Q: What surface does this 65-residue minibinder cover on its target, an IPExxxVDY family protein from Bacteroidota?

Target: MVKKIHYIDIDDENEKEYWIAVHTTYEGFQLAYFINHSGLLKLRRSDNDIKNFLNKGVFNIFEFTDKINHKYCHLISNKCVLENFLNSRNNNTLFNVPERNELYLLKEFRQVDFFIKSNDKNLHDIINKELLMLPMVNLSYVIPEKKIINKKLMLY

Starting binder: NNSSESSEEKKKRKQKAIKKLHKMKKKKYLKIEKKYEKGEITEEESSKLKDDLGELVYNEYEKIQ

The predicted pose of the binder on its target:
Amino acid sequence: MVKKIHYIDIDDENEKEYWIAVHTTYEGFQLAYFINHSGLLKLRRSDNDIKNFLNKGVFNIFEFTDKINHKYCHLISNKCVLENFLNSRNNNTLFNVPERNELYLLKEFRQVDFFIKSNDKNLHDIINKELLMLPMVNLSYVIPEKKIINKKLMLY
Amino acid sequence: NNSSESSEEKKKRKQKAIKKLHKMKKKKYLKIEKKYEKGEITEEESSKLKDDLGELVYNEYEKIQ
Repeated sequence: MVKKIHYIDIDDENEKEYWIAVHTTYEGFQLAYFINHSGLLKLRRSDNDIKNFLNKGVFNIFEFTDKINHKYCHLISNKCVLENFLNSRNNNTLFNVPERNELYLLKEFRQVDFFIKSNDKNLHDIINKELLMLPMVNLSYVIPEKKIINKKLMLY
Repeated sequence: NNSSESSEEKKKRKQKAIKKLHKMKKKKYLKIEKKYEKGEITEEESSKLKDDLGELVYNEYEKIQ
């Protein structure tokens, strides 16, 4: 092999992504509201939801973008519920009640209610701390980026 | 019903384990904060311990699944 080995420093193409999984009984709007209390970001409901191309589910997203400082934060719903109306007069499912078809954005994380994604370590750390203090957060944990195999199912 | 007769019991056990994991996370996090506030560790050491805790919690969650 005769070619020189080039050291390639591609730092502006290697954007870090920091992920938090959240188990919570909060609705997405409530969780966004409490995260916004830090005053460091303002999550807003996006006009465009995230689609999962395999199950055709549509998943809510709250977004914050600081273009000046090149920071973002996304609060992404992992669950989408399609309600099938089962009349209460259905003998097999009376009061067992609406049948719900839960769809997942990332099904390998079935128990996760929301993901919080950011490119900024400081926002990530602050949100991690805030989540610990919220009474309706049952668990939060950092997901190693390499464990998120199906990121291509998520559209920005 | 697909004969997963312990399905509801499995959910309860996982929920209890997750609750314990959350309590453990919070307890360890607060200890790190106390050590930093007392000056026993630097900000850099505190940050590393919090990152290590994050890894621990993820690994424990995977065991629950």

A: Its two helices cover a patch of strand and helix. The strands present H23 and N138 to Y141, and the helices present K121, K129, L132 and K147. Throughout, H23 and residues numbered above 100 are the target's, and all others are the binder's. Every structure and outcome here is computed rather than measured. Each trial is compared with the incumbent, the best design so far.

Q: In the first trial, do H22V and Y58V improve complementarity with the target?

A: No, predicted binding worsens greatly. In the second helix, the Y58 ring lies against Y141, I143, P144 and K147, whereas valine reaches only Y141. In the first helix, V22 keeps histidine's contact with L139 but loses N138. The binder shifts, pulling I18 and L21 off L139. Both side chains may be too short, and the starting design stays.

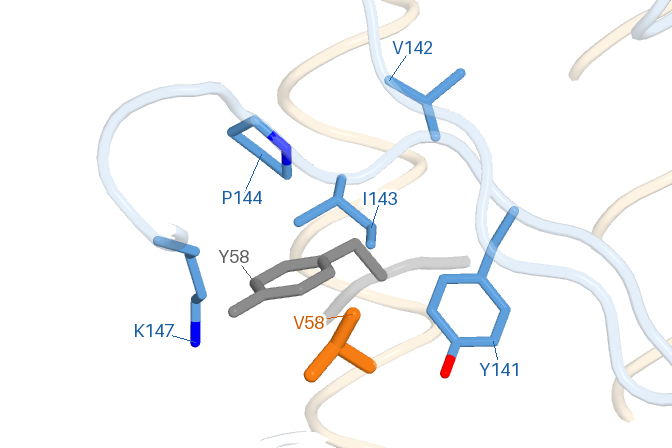
Y58V beside target Y141, I143, P144 and K147, with the old side chain gray, the new one orange and target residues blue. The close-ups each come from a single predicted structure, whose polar contacts are dashed; some don't hold up in repeat predictions, and the text doesn't count them.

Q: Does the binder bind better with I18K, L21Y and Y61N?

A: No, it is predicted to bind worse. K18 keeps isoleucine's contact with L139 and adds a hydrogen bond to H23, but Y21 only grazes L139, where leucine sits snugly. N61 hydrogen-bonds to Y141 while giving up tyrosine's contact with H23. The new polar bonds may not repay the lost nonpolar packing.

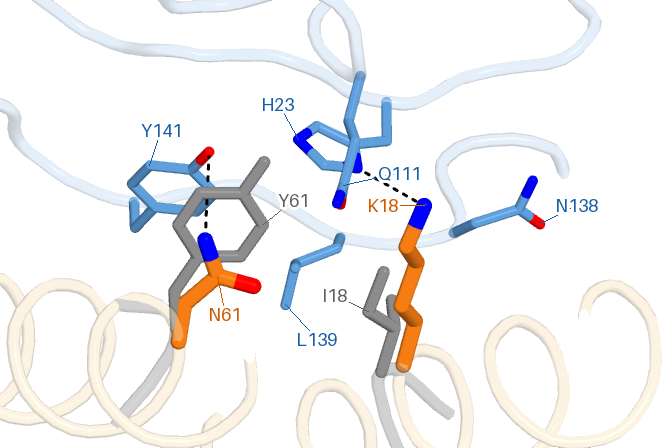
Y61N and I18K near target H23, L139 and Y141.

Q: Do I18V and D51N strengthen or weaken the complex?

A: They weaken it sharply in the prediction. V18 still meets L139, as isoleucine does. D51, in the second helix, forms a salt bridge with K121, which neutral asparagine hardly reaches. The lost charge pair is a plausible cause, even though D51 also sits near the like-charged D125, but the smaller valine could contribute.

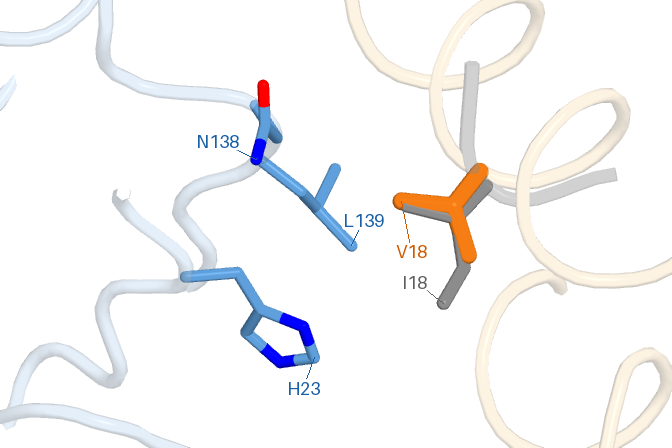
I18V near target H23, N138 and L139.

Q: Is binding enhanced by the K25R and E62N variant?

A: No, predicted binding is diminished. K25 rests against L132 and hydrogen-bonds to S140, including its backbone. Arginine preserves this and adds a bond to N128, while N62 gives up glutamate's faint contact with K147. These contacts do not readily explain the decline.

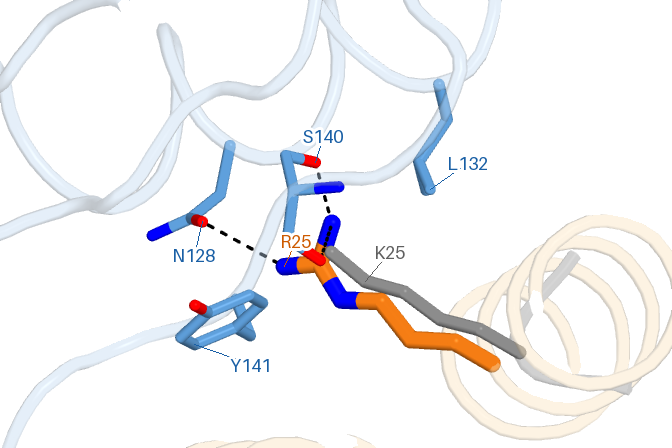
K25R with target N128, L132 and S140.

Q: Do H22K and Y29E improve complementarity?

A: No, modelled binding worsens. K22 holds N138 but lets go of L139. The Y29 ring, in the first helix, covers K129 and L132, and glutamate trades that for a hydrogen bond to N128. The binder moves, and K25 parts from L132. A small charged group is probably a poor cover for this leucine.

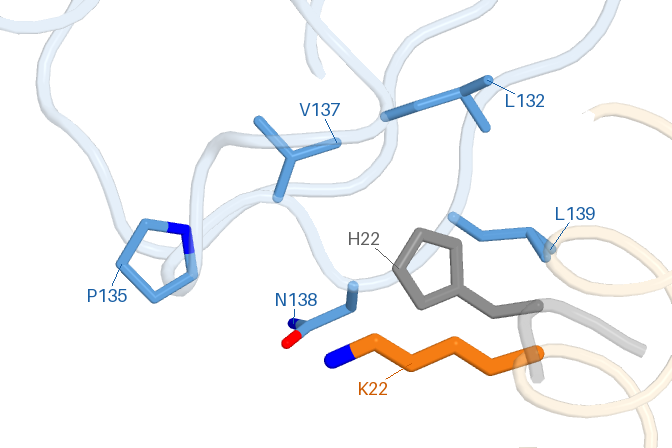
H22K near target L132, N138 and L139.

Q: Does the binder bind better with D51Y and Y61I?

A: No, the prediction is far worse, and no reliable arrangement of the complex emerges. The substitutions remove both the charge that pairs with K121 and the ring that meets H23 and Y141. Either loss could matter, but there are no trustworthy new contacts to read.

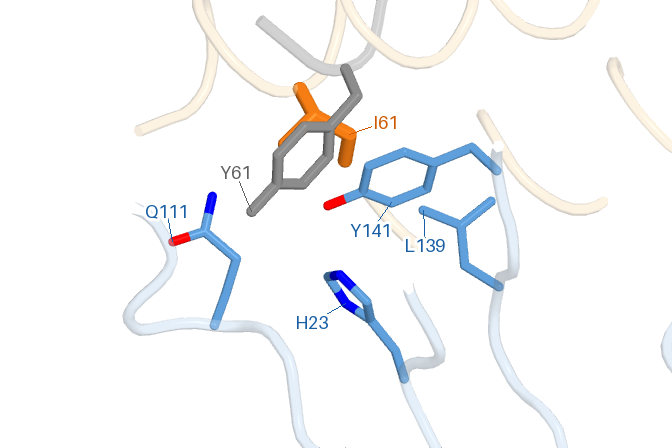
Y61I with target H23, L139 and Y141.

Q: Do L21P and L30E strengthen or weaken the complex?

A: They are predicted to weaken it greatly, leaving the binder's placement uncertain. In the incumbent, L21 sits against L139 and L30 only brushes M133. Proline lacks the backbone hydrogen a helix needs, so it may disrupt the first helix, though the new charge at 30 cannot be excluded.

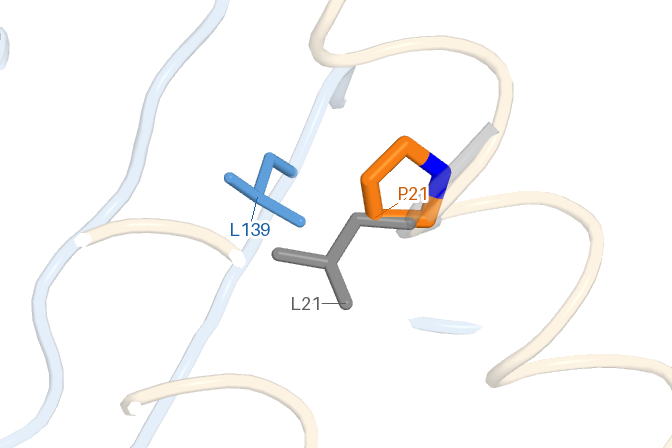
L21P beside target L139.

Q: Is binding enhanced by Y58M with Q65H?

A: No, it is essentially unaltered in the prediction. Methionine keeps Y141 and K147 but loses I143 and P144. At the binder's tail, H65 turns glutamine's glancing contact with Q111 into a hydrogen bond, and E37 gains a salt bridge with K129. Gains and losses may cancel, and the incumbent stays.

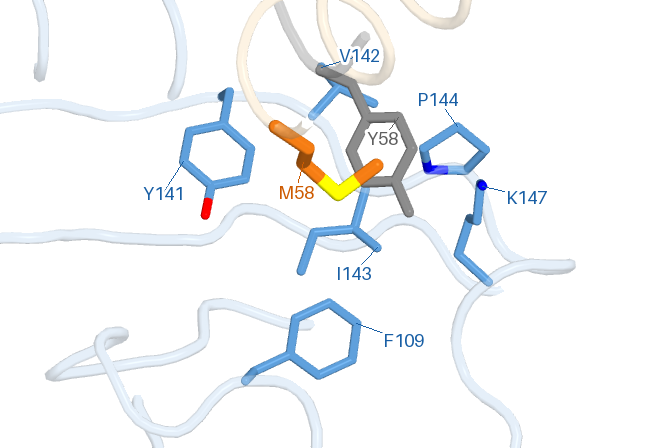
Y58M among target Y141, I143, P144 and K147.

Q: Do K26M, Y29W and Y61K improve complementarity?

A: No, predicted binding worsens greatly, with no dependable docking position. In the incumbent, K26 only skims L132 and M133, while Y29 and Y61 both lie against the target. Tryptophan may crowd K129 and L132, and lysine may suit H23 and Y141 poorly, but neither idea is tested alone.

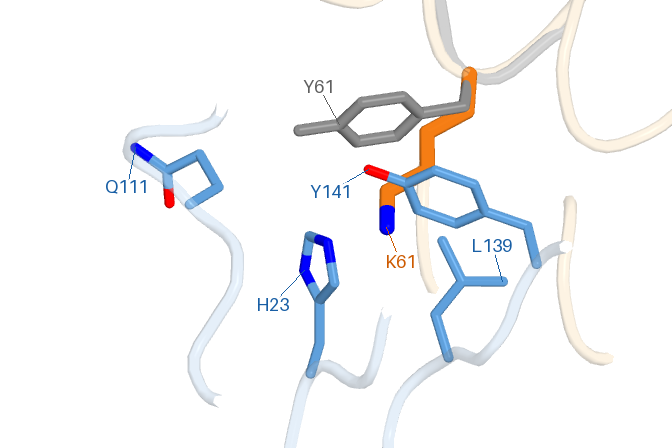
Y61K, with the variant laid onto the earlier design's pose, near target H23, L139 and Y141.

Q: Does the binder bind better with K14R and H22Q?

A: Yes, it is predicted to bind better, and this becomes the incumbent. Neither lysine nor arginine at 14 has a lasting target contact. Q22 keeps histidine's contacts with N138 and L139 and adds a hydrogen bond to the S140 backbone. A flexible amide suits exposed backbone groups, so Q22 is the likelier contributor, though it is not isolated.

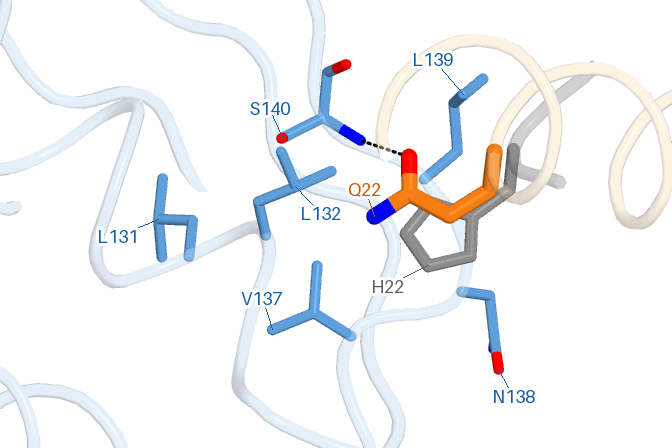
H22Q with target N138, L139 and S140.

Q: Do R14E, I18N and Y58F strengthen or weaken the complex?

A: They strengthen it in the prediction, and all three carry forward into the new incumbent. E14 hydrogen-bonds to Q111, which arginine does not engage. N18 retains the L139 contact and bonds to H23. F58 covers the same residues as tyrosine, suggesting the hydroxyl is dispensable. Y61 and Q65 also bond to Q111, and E62 pairs with K147. The credit cannot be divided among the substitutions.

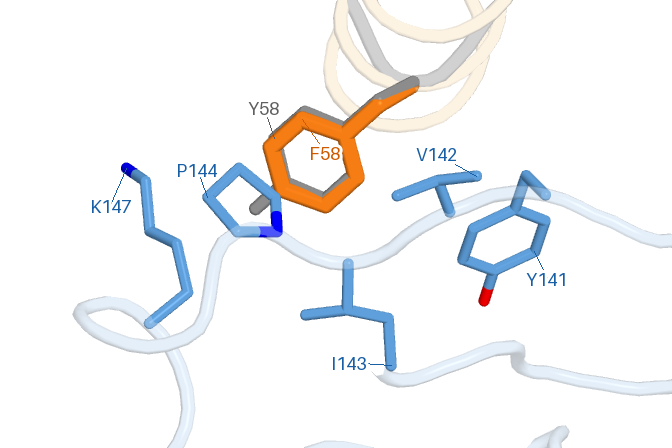
Y58F against target Y141, I143, P144 and K147.

Q: Is binding enhanced by the N18L, K25N and Y61I variant?

A: No, predicted binding is greatly diminished. L18 touches N138 and L139 but cannot hydrogen-bond to H23. The shorter N25 keeps the S140 backbone bond, yet loses the other S140 bond and the L132 contact. I61 preserves tyrosine's packing without its bond to Q111. These losses probably add up.

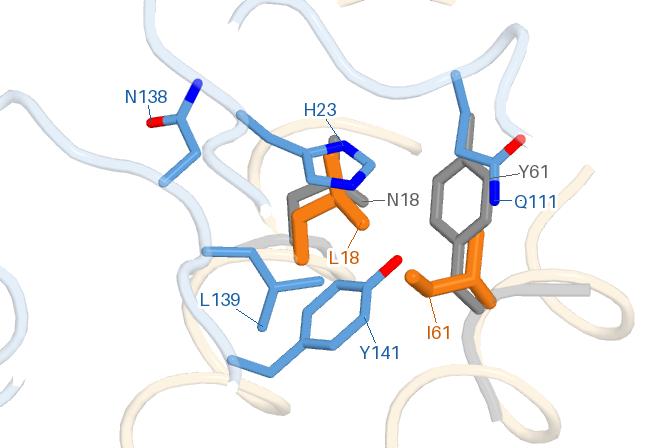
Y61I and N18L near target H23, Q111 and L139, with the old binder laid onto the new pose.

Q: Do K19R and K35R improve complementarity?

A: No, predicted binding is about unchanged, so neither is kept. R19 adds a hydrogen bond to lysine's contact with N138, while K26 slips off L132. Position 35 makes no consistent target contact either way. Both substitutions conserve charge, which may explain the tolerance.

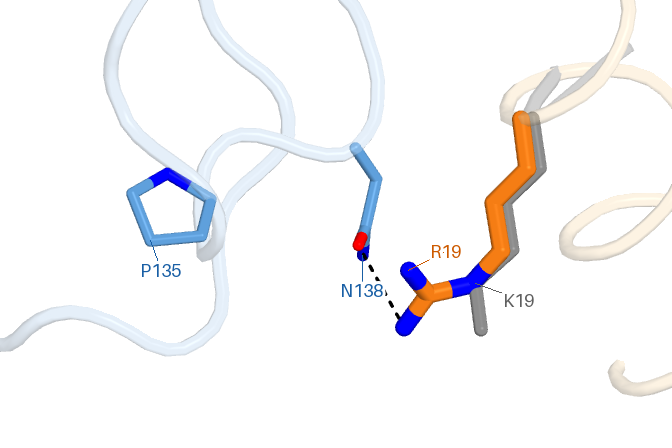
K19R near target P135 and N138.

Q: Does the binder bind better with K19N, L21W and V57I?

A: No, the prediction is far worse. N19 replaces lysine's packing against N138 with a hydrogen bond, W21 still meets L139, and I57 sits closer to Y141 than valine does. Q65 loses its bond to Q111. So large a drop is not evident from these contacts, though tryptophan may be too bulky at 21.

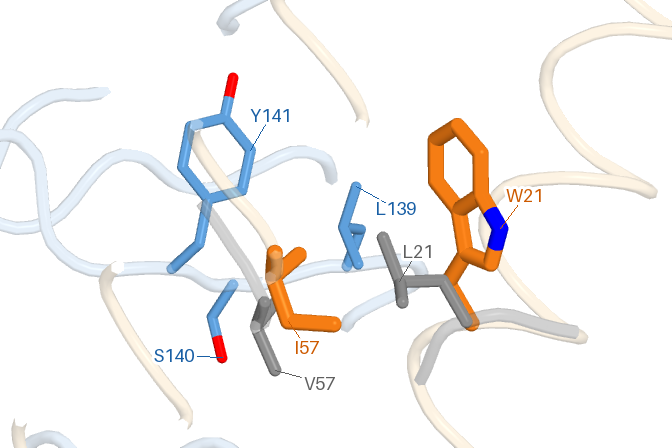
V57I and L21W beside target L139, S140 and Y141.

Q: Do F58V and Y61M strengthen or weaken the complex?

A: They weaken the modelled complex. Valine at 58 again reaches only Y141, leaving I143, P144 and K147. M61 keeps L139 and Y141 but loses H23 and the bond to Q111. The D51 salt bridge with K121 also goes, so the two rings may help seat the whole second helix.

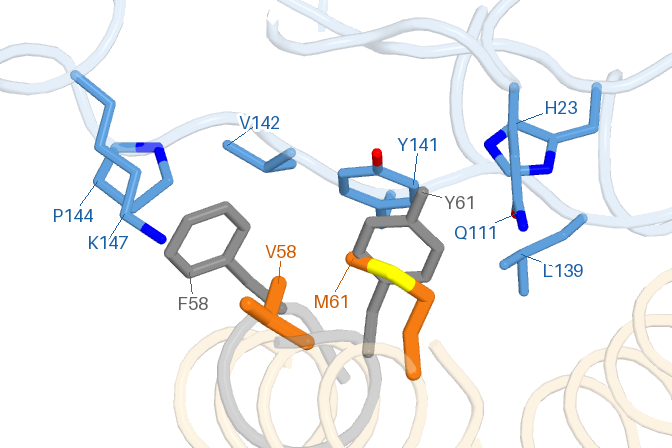
F58V and Y61M near target H23, Q111, Y141, P144 and K147.

Q: Is binding enhanced by K25Y, L30V and V57I?

A: No, predicted binding is essentially unaltered, and the incumbent stands. Y25 keeps the L132 contact and exchanges lysine's S140 bonds for one to N128. V30 and I57 only graze M133 and Y141, much like the residues they replace. The S140 bonds from position 25 therefore seem replaceable in this combination.

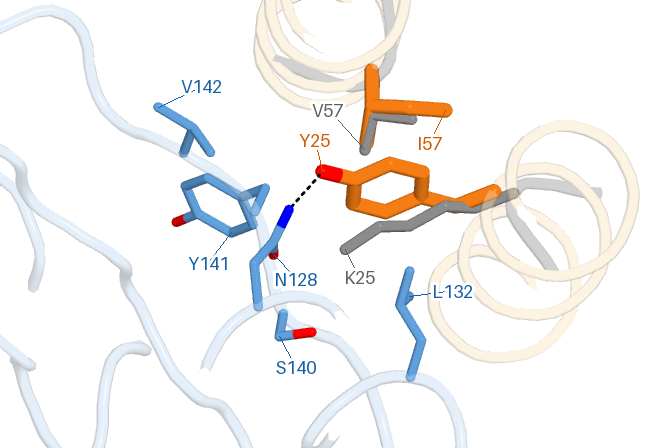
K25Y and V57I near target N128, L132, S140 and Y141.

Q: Which design is best overall?

A: The one from the eleventh trial, which differs from the start by K14E, I18N, H22Q and Y58F and is predicted to bind far better.

Final binder: NNSSESSEEKKKREQKANKKLQKMKKKKYLKIEKKYEKGEITEEESSKLKDDLGELVFNEYEKIQ

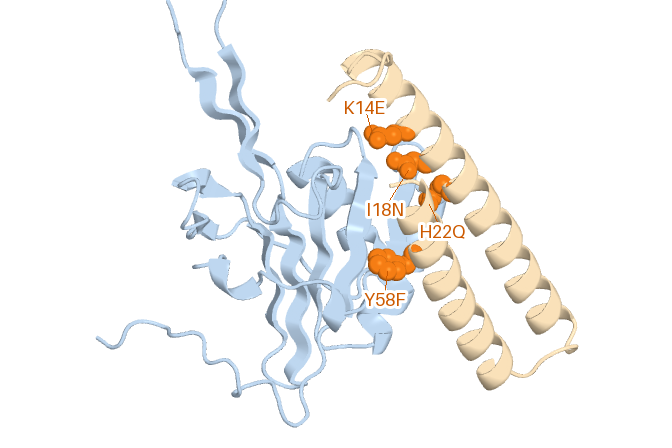
The whole final complex, with the target pale blue, the binder pale orange and side chains that differ from the start as orange spheres.

Q: What does this target want from a binder?

A: The predictions favor nonpolar packing around L132, L139 and Y141, bordered by well-placed polar groups. Since every trial combines substitutions, each single preference is an inference.

On the first helix, they favor leucine at 21 against L139 and tyrosine at 29 over K129 and L132, with E33 pairing with K129. Position 25 appears to need enough length to reach L132, as with lysine or tyrosine, though arginine's trial shows that reach is no guarantee. The favored polar set is glutamate at 14 for Q111, asparagine at 18 for H23 and glutamine at 22 for the S140 backbone.

On the second helix, they favor aspartate at 51 for K121 and glutamate at 62 for K147. Position 58 suits a large nonpolar side chain, phenylalanine in the best design. Tyrosine at 61 can both lie against H23, L139 and Y141 and bond to Q111.

The predictions argue against valine at 58, proline or large rings at 21, removing the charge at 51, and replacing the tyrosines at 29 and 61. They also caution against trading established packing for an extra hydrogen bond, since several variants gain one and still fare worse.